Designing a minibinder against an IclR family regulator

Our target is an IclR family transcriptional regulator from Bacteroidota.

Target sequence: MNKEIKKSDFVQSLEKGLNVINAFDMDHEQMTLSDVAKKVDLTRANARRILLTLQHLGYVTSLDGKLFSLTPKVLSLGYSYLSGLPFRELAQPYMQELAKEINESCSMSVLDNSDIVYIARVHTKRIMTISLGVGTRLPAHATSMGKVLLASMDPMEAAKLIGQMKFEELTPFTLSKNAFIQHLDVVRKQGWAISDQELEIGVRSIACPIRDKKGKVIAAINISGHASRVTLEDLVKKYLSALKDKVEKIEHALINL

Starting minibinder sequence: MKKKLSVKEYLEEYKKREGMKFDPNSDDPEDKKLIYHLASHEYYRGKMPGVTLEELFEFLDSL

Every structure and binding outcome here is computed rather than measured.

We begin with His37Leu/Ser40Tyr, in the binder's second helix. The starting design has no reliable placement on the target, so neither old residue has contacts we can assign. This variant shows poorer predicted binding than the start. It finds no settled position either, leaving us no contacts to explain the drop, and the start remains the current lead.

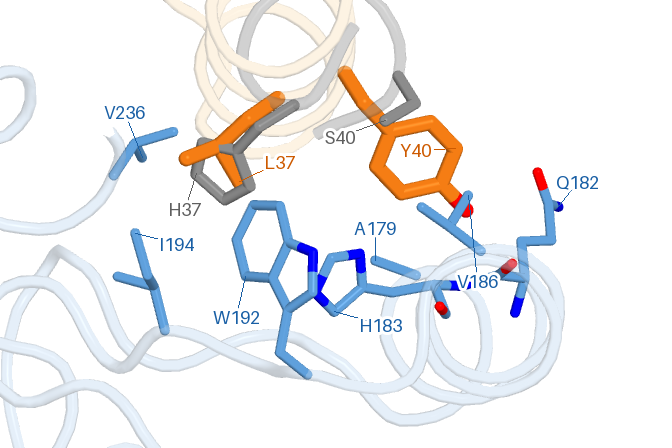
His37Leu/Ser40Tyr, with old side chains in gray, new ones in orange, and target residues, including His183, Val186 and Trp192, in blue. Only one of the repeated predictions is pictured each time, with dashes for its possible hydrogen bonds; the text counts only contacts that most of the models share.

Next is His41Gln, where the old histidine again has no assignable partner. As long as His41Gln is included, the binder is expected to outbind the current lead. A defined complex appears, with Gln41 hydrogen bonding to target Asp196. A flexible amide may reach that carboxylate more easily than a ring can. We carry this replacement forward.

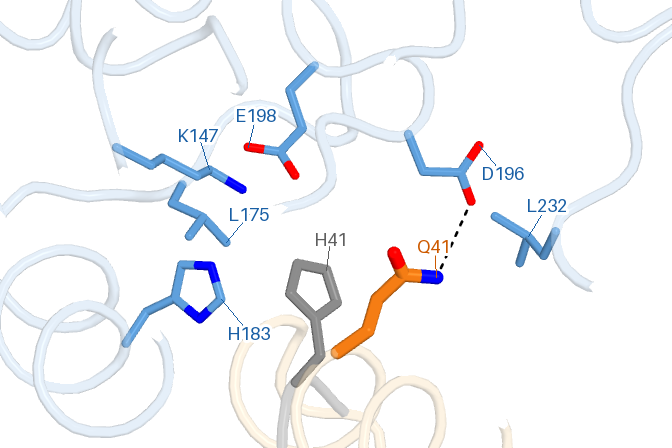
His41Gln near target His183, Asp196 and Glu198.

Now consider Gln41Ala/Tyr44Trp. Binder Gln41 bonds to target Asp196, while Tyr44 lies against target Gln182, His183 and Val186 and hydrogen bonds to the Gln182 backbone. With the current lead as the baseline, the pair lowers predicted affinity. The binder's placement becomes uncertain. Alanine cannot supply the side-chain hydrogen bond, and tryptophan may be too bulky, but we cannot separate the two effects.

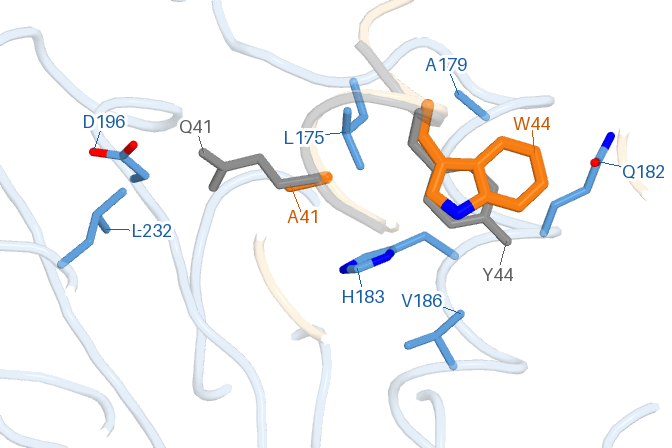
Gln41Ala/Tyr44Trp with target Gln182, His183, Val186 and Asp196.

Tyr44Phe keeps the ring that meets target Gln182, His183 and Val186 and removes the hydrogen-bonding hydroxyl. It leaves the binder's modelled hold tighter than the current lead's. Phe44 retains those neighbors and adds target Ala179, while binder Leu53 comes against target Gln182. This patch apparently values nonpolar packing over the backbone hydrogen bond. Phe44 stays.

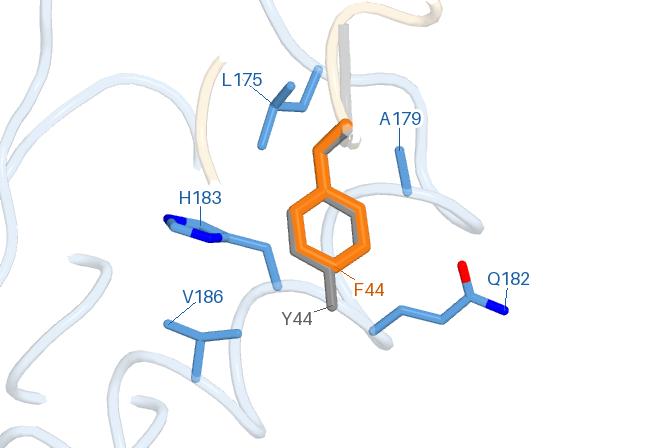
Tyr44Phe among target Ala179, Gln182, His183 and Val186.

The next candidate, Tyr36Arg, replaces a ring resting on target Val186 and Gln190. By prediction, it leaves the binder binding far less tightly than the current lead. No dependable arrangement of the complex emerges. In this version of the binder, the ring probably provides support that a flexible, charged side chain does not.

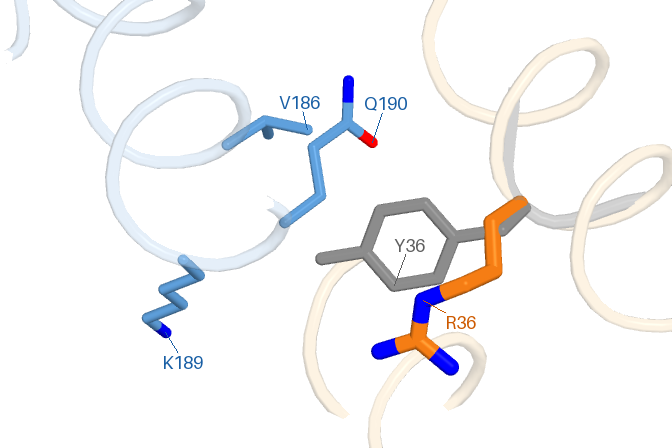
Tyr36Arg laid onto the earlier design's pose, with target Val186, Lys189 and Gln190.

Take Leu34His/Gln41Arg. The leucine touches target Glu233, Val236 and Lys237, and the glutamine bonds to target Asp196. The variant shows much poorer computed binding than the current lead, and it cannot be placed reliably. Histidine may spoil the leucine's packing, or arginine may be too long for its site despite a charge that complements aspartate.

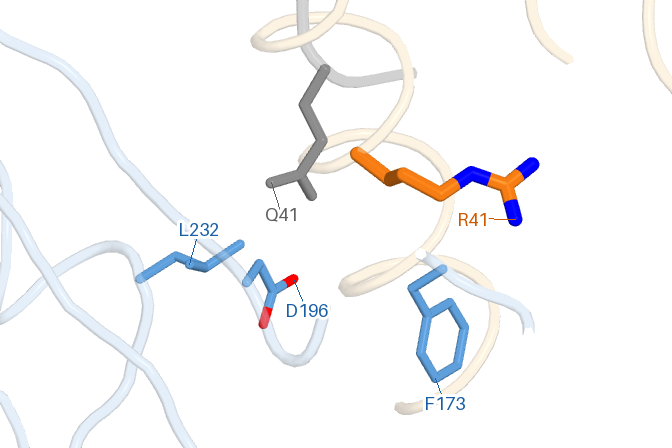
Gln41Arg beside target Phe173, Asp196 and Leu232.

In Asp31Thr/His37Tyr, the old aspartate forms a salt bridge with target Lys237, and the histidine sits against target Trp192 and Ile194. With this pair included, the binder is predicted to fall far short of the current lead. Thr31 makes a hydrogen bond in place of the bridge. Tyr37 additionally reaches target Leu232 and Val236, but binder Gln41 loses target Asp196, and binder Lys33 approaches the similarly charged target Lys244. The larger ring may shift the helix, though losing the salt bridge could also matter.

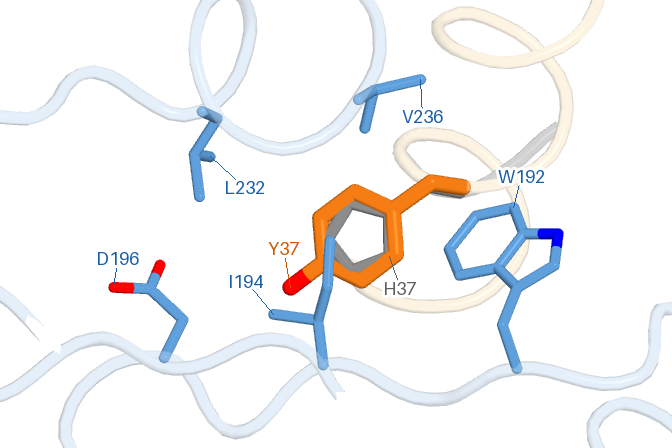
His37Tyr with target Trp192, Ile194, Leu232 and Val236.

Gln41His puts the original histidine back where glutamine bonds to target Asp196. Taking the current lead as the baseline, it sharply lowers predicted affinity. The binder again lacks a defined position. Because this replacement comes alone, it tells us that glutamine matters even with Phe44 present, probably through the geometry of its hydrogen bond.

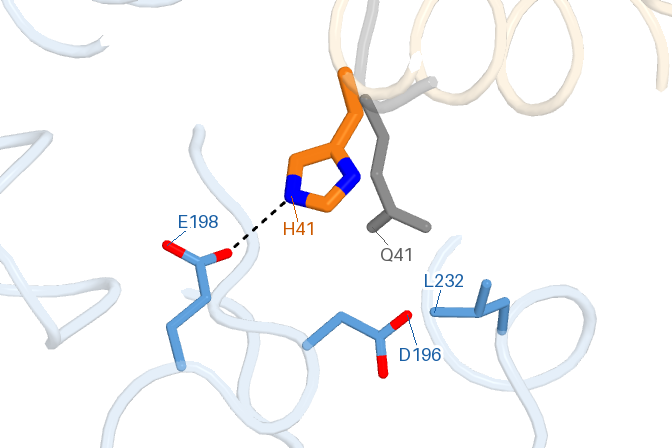
Gln41His near target Asp196, Glu198 and Leu232.

We turn to Lys33Ala/Phe57Tyr. The lysine only grazes target Trp192, Val236 and Leu240, and the phenylalanine, in the third helix, rests on target Val186 and Lys189. The pair leaves the computed grip tighter than the current lead's, so we keep both.

The new side chains make only glancing contact, Ala33 with target Trp192 and Val236, and Tyr57 with target Gln182, Asp185 and Val186. Elsewhere, binder Leu34 loses target Lys237, but target Glu233 gains packing from binder Met20 and hydrogen bonds from the backbone of binder Lys21 and Phe22. The benefit may therefore come indirectly, from how the binder settles.

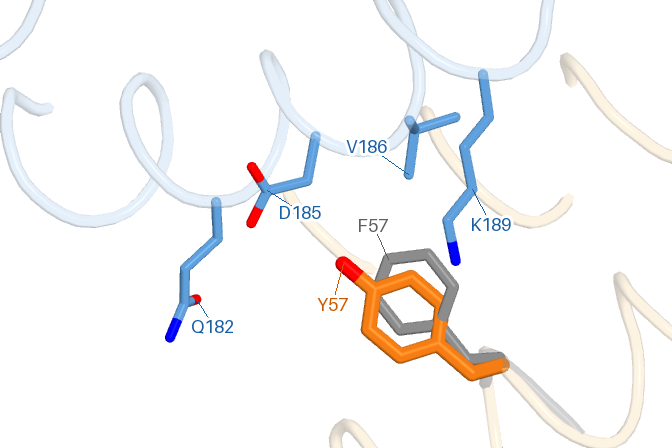
Phe57Tyr alongside target Gln182, Asp185, Val186 and Lys189.

Gln41Lys/Arg45Lys changes two partners of target Asp196. The glutamine hydrogen bonds to it, while the arginine forms a salt bridge with it, bonds to its backbone and leans on target Phe173. We can expect this candidate to bind far less tightly than the current lead. Its position on the target is unresolved. Lysines offer positive charge, but presumably miss the hydrogen-bonding geometry of one or both original groups.

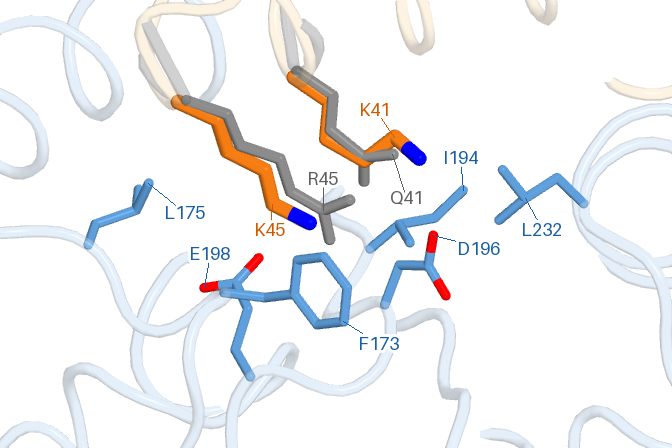
Gln41Lys/Arg45Lys laid onto the earlier design's pose, with target Phe173, Asp196 and Glu198.

Now we have Phe44Leu/Tyr57Met. The phenylalanine covers target Ala179, Gln182, His183 and Val186, and the tyrosine brushes target Gln182, Asp185 and Val186. This variant shows far poorer predicted binding than the current lead. Leu44 keeps only target Ala179 and His183, and binder Leu34 loses target Leu232. Target Lys189 gains packing from Met57 and a salt bridge with binder Asp61, but that does not compensate. Reduced coverage at position 44 is a plausible cause, although it is not isolated here.

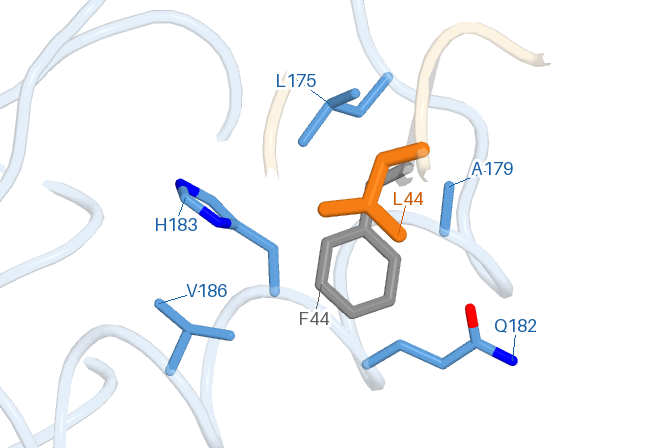
Phe44Leu among target Ala179, Gln182, His183 and Val186.

With Glu30Ala/His37Ala, we shorten a glutamate lying against target Lys237 and a histidine touching target Trp192 and Ile194. As long as both are included, the binder is predicted to outbind the current lead. Ala30 still meets Lys237, and Ala37 still meets Trp192. Binder Ala33 now rests on Trp192 too, binder Leu34 trades target Leu232 for Lys237, and binder Ser40 hydrogen bonds to target His183. Smaller side chains may let the helix seat more closely. Both alanines go forward.

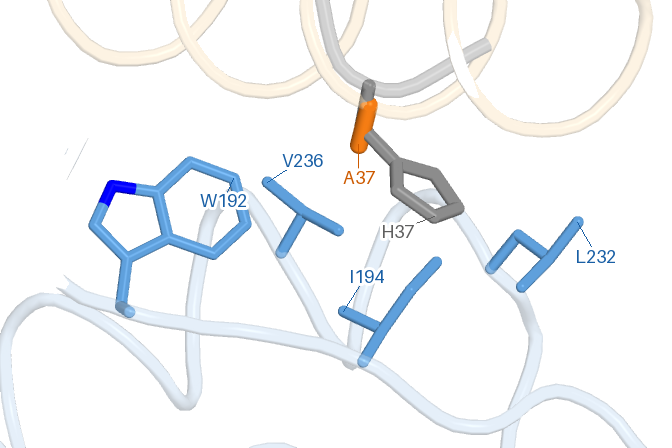
His37Ala with target Trp192, Ile194, Leu232 and Val236.

Next comes Tyr36Arg/Pro49Glu. The tyrosine contacts target Val186 and Gln190, and the proline sits in a loop without a consistent target partner. Against the current lead, the pair raises predicted affinity, and we adopt it. Arg36 keeps only Gln190, and Glu49 makes no lasting contact, but binder Ala37 gains target Val236 and binder Tyr57 hydrogen bonds to target Asp185.

Remember that Tyr36Arg alone fared very badly in an earlier design. The intervening replacements may have made the ring dispensable, or Glu49 may help indirectly. The contacts do not settle which.

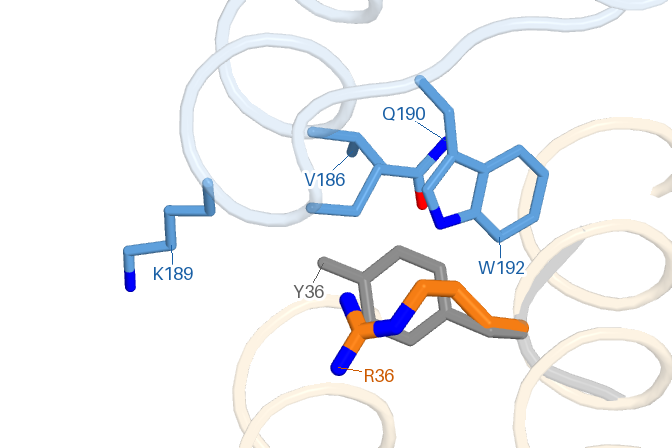
Tyr36Arg near target Val186, Lys189, Gln190 and Trp192.

In Ala33Ser/Asp61Asn, the alanine touches target Trp192 and the aspartate forms a salt bridge with target Lys189. The pair leaves the modelled hold about as it is in the current lead, which we retain. Ser33 preserves the Trp192 contact, while Asn61 scarcely reaches Lys189. That bridge may contribute little, unless serine offsets its loss.

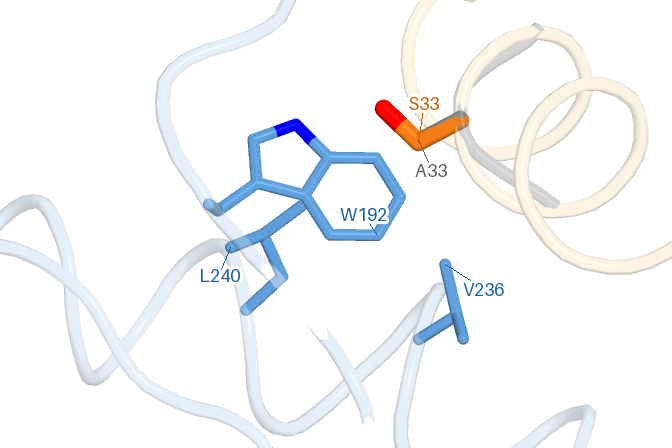
Ala33Ser beside target Trp192, Val236 and Leu240.

Leu38Tyr enlarges a second-helix residue that just skims target Leu232. The prediction is that it leaves the binder binding less tightly than the current lead. Tyr38 does settle against Leu232, but binder Met20, Ala33 and Ala37 lose their packing with target Glu233, Trp192 and Val236, respectively. The ring probably props the binder away from the surface.

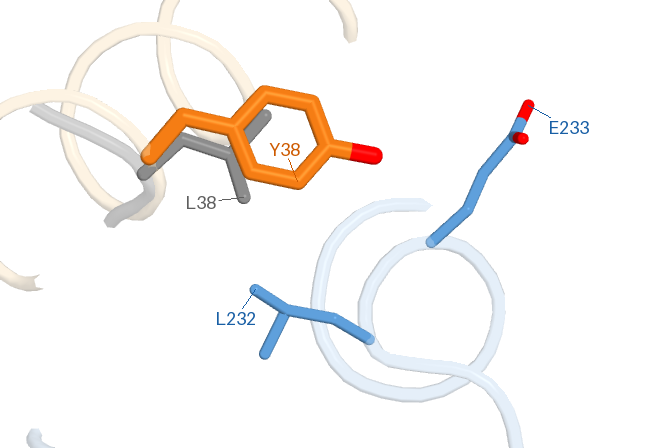
Leu38Tyr with target Leu232 and Glu233.

Ala37Gly/Gln41Lys replaces the alanine against target Trp192 and Val236 and the glutamine bonded to target Asp196. The variant shows poorer predicted binding than the current lead. Lys41 forms a salt bridge with Asp196 and contacts target Leu232, but Gly37 only brushes target Trp192 and Ile194, and binder Ala33 loses its packing with Trp192. Glycine removes a methyl group and tends to destabilize helices, which may outweigh the new bridge, though lysine may carry its own cost.

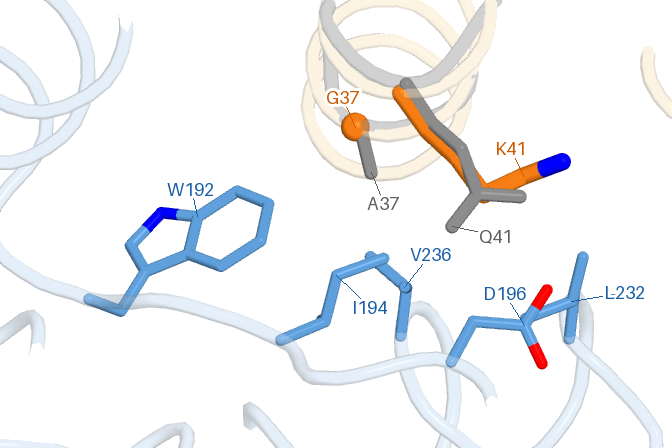
Ala37Gly/Gln41Lys with target Trp192, Ile194, Asp196 and Leu232.

The best design overall therefore carries Glu30Ala/Lys33Ala/Tyr36Arg/His37Ala/His41Gln/Tyr44Phe/Pro49Glu/Phe57Tyr. It has a well-defined modelled interface and is predicted to bind far better than the start.

Final minibinder sequence: MKKKLSVKEYLEEYKKREGMKFDPNSDDPADKALIRALASQEYFRGKMEGVTLEELYEFLDSL

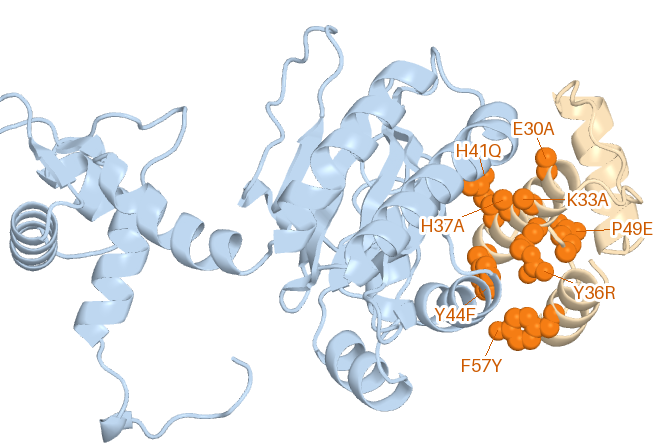
The final complex, with the target pale blue, the binder pale orange, and side chains that differ from the start as orange spheres.

So what does this target want? The predictions favor an interface carried by the binder's second helix. The clearest preferences are glutamine at 41, bonding to target Asp196, and phenylalanine at 44, covering target Ala179, Gln182, His183 and Val186. Paired replacements also support, less directly, keeping binder Arg45 for target Asp196 and Phe173, binder Asp31 for target Lys237, and binder Leu34 for the patch around target Val236.

The predictions also favor small side chains at binder positions 30, 33 and 37, the latter two facing target Trp192. From the third helix, Tyr57 adds hydrogen bonds to target Asp185 and the Gln182 backbone, while the value of arginine at binder position 36 depends on the rest of the sequence. They disfavor histidine at 41 and tyrosine at 38, along with candidates that put a bulky residue or glycine at 37, or tryptophan or leucine at 44. In these models, a new contact is worth pursuing when the rest of the helix stays seated.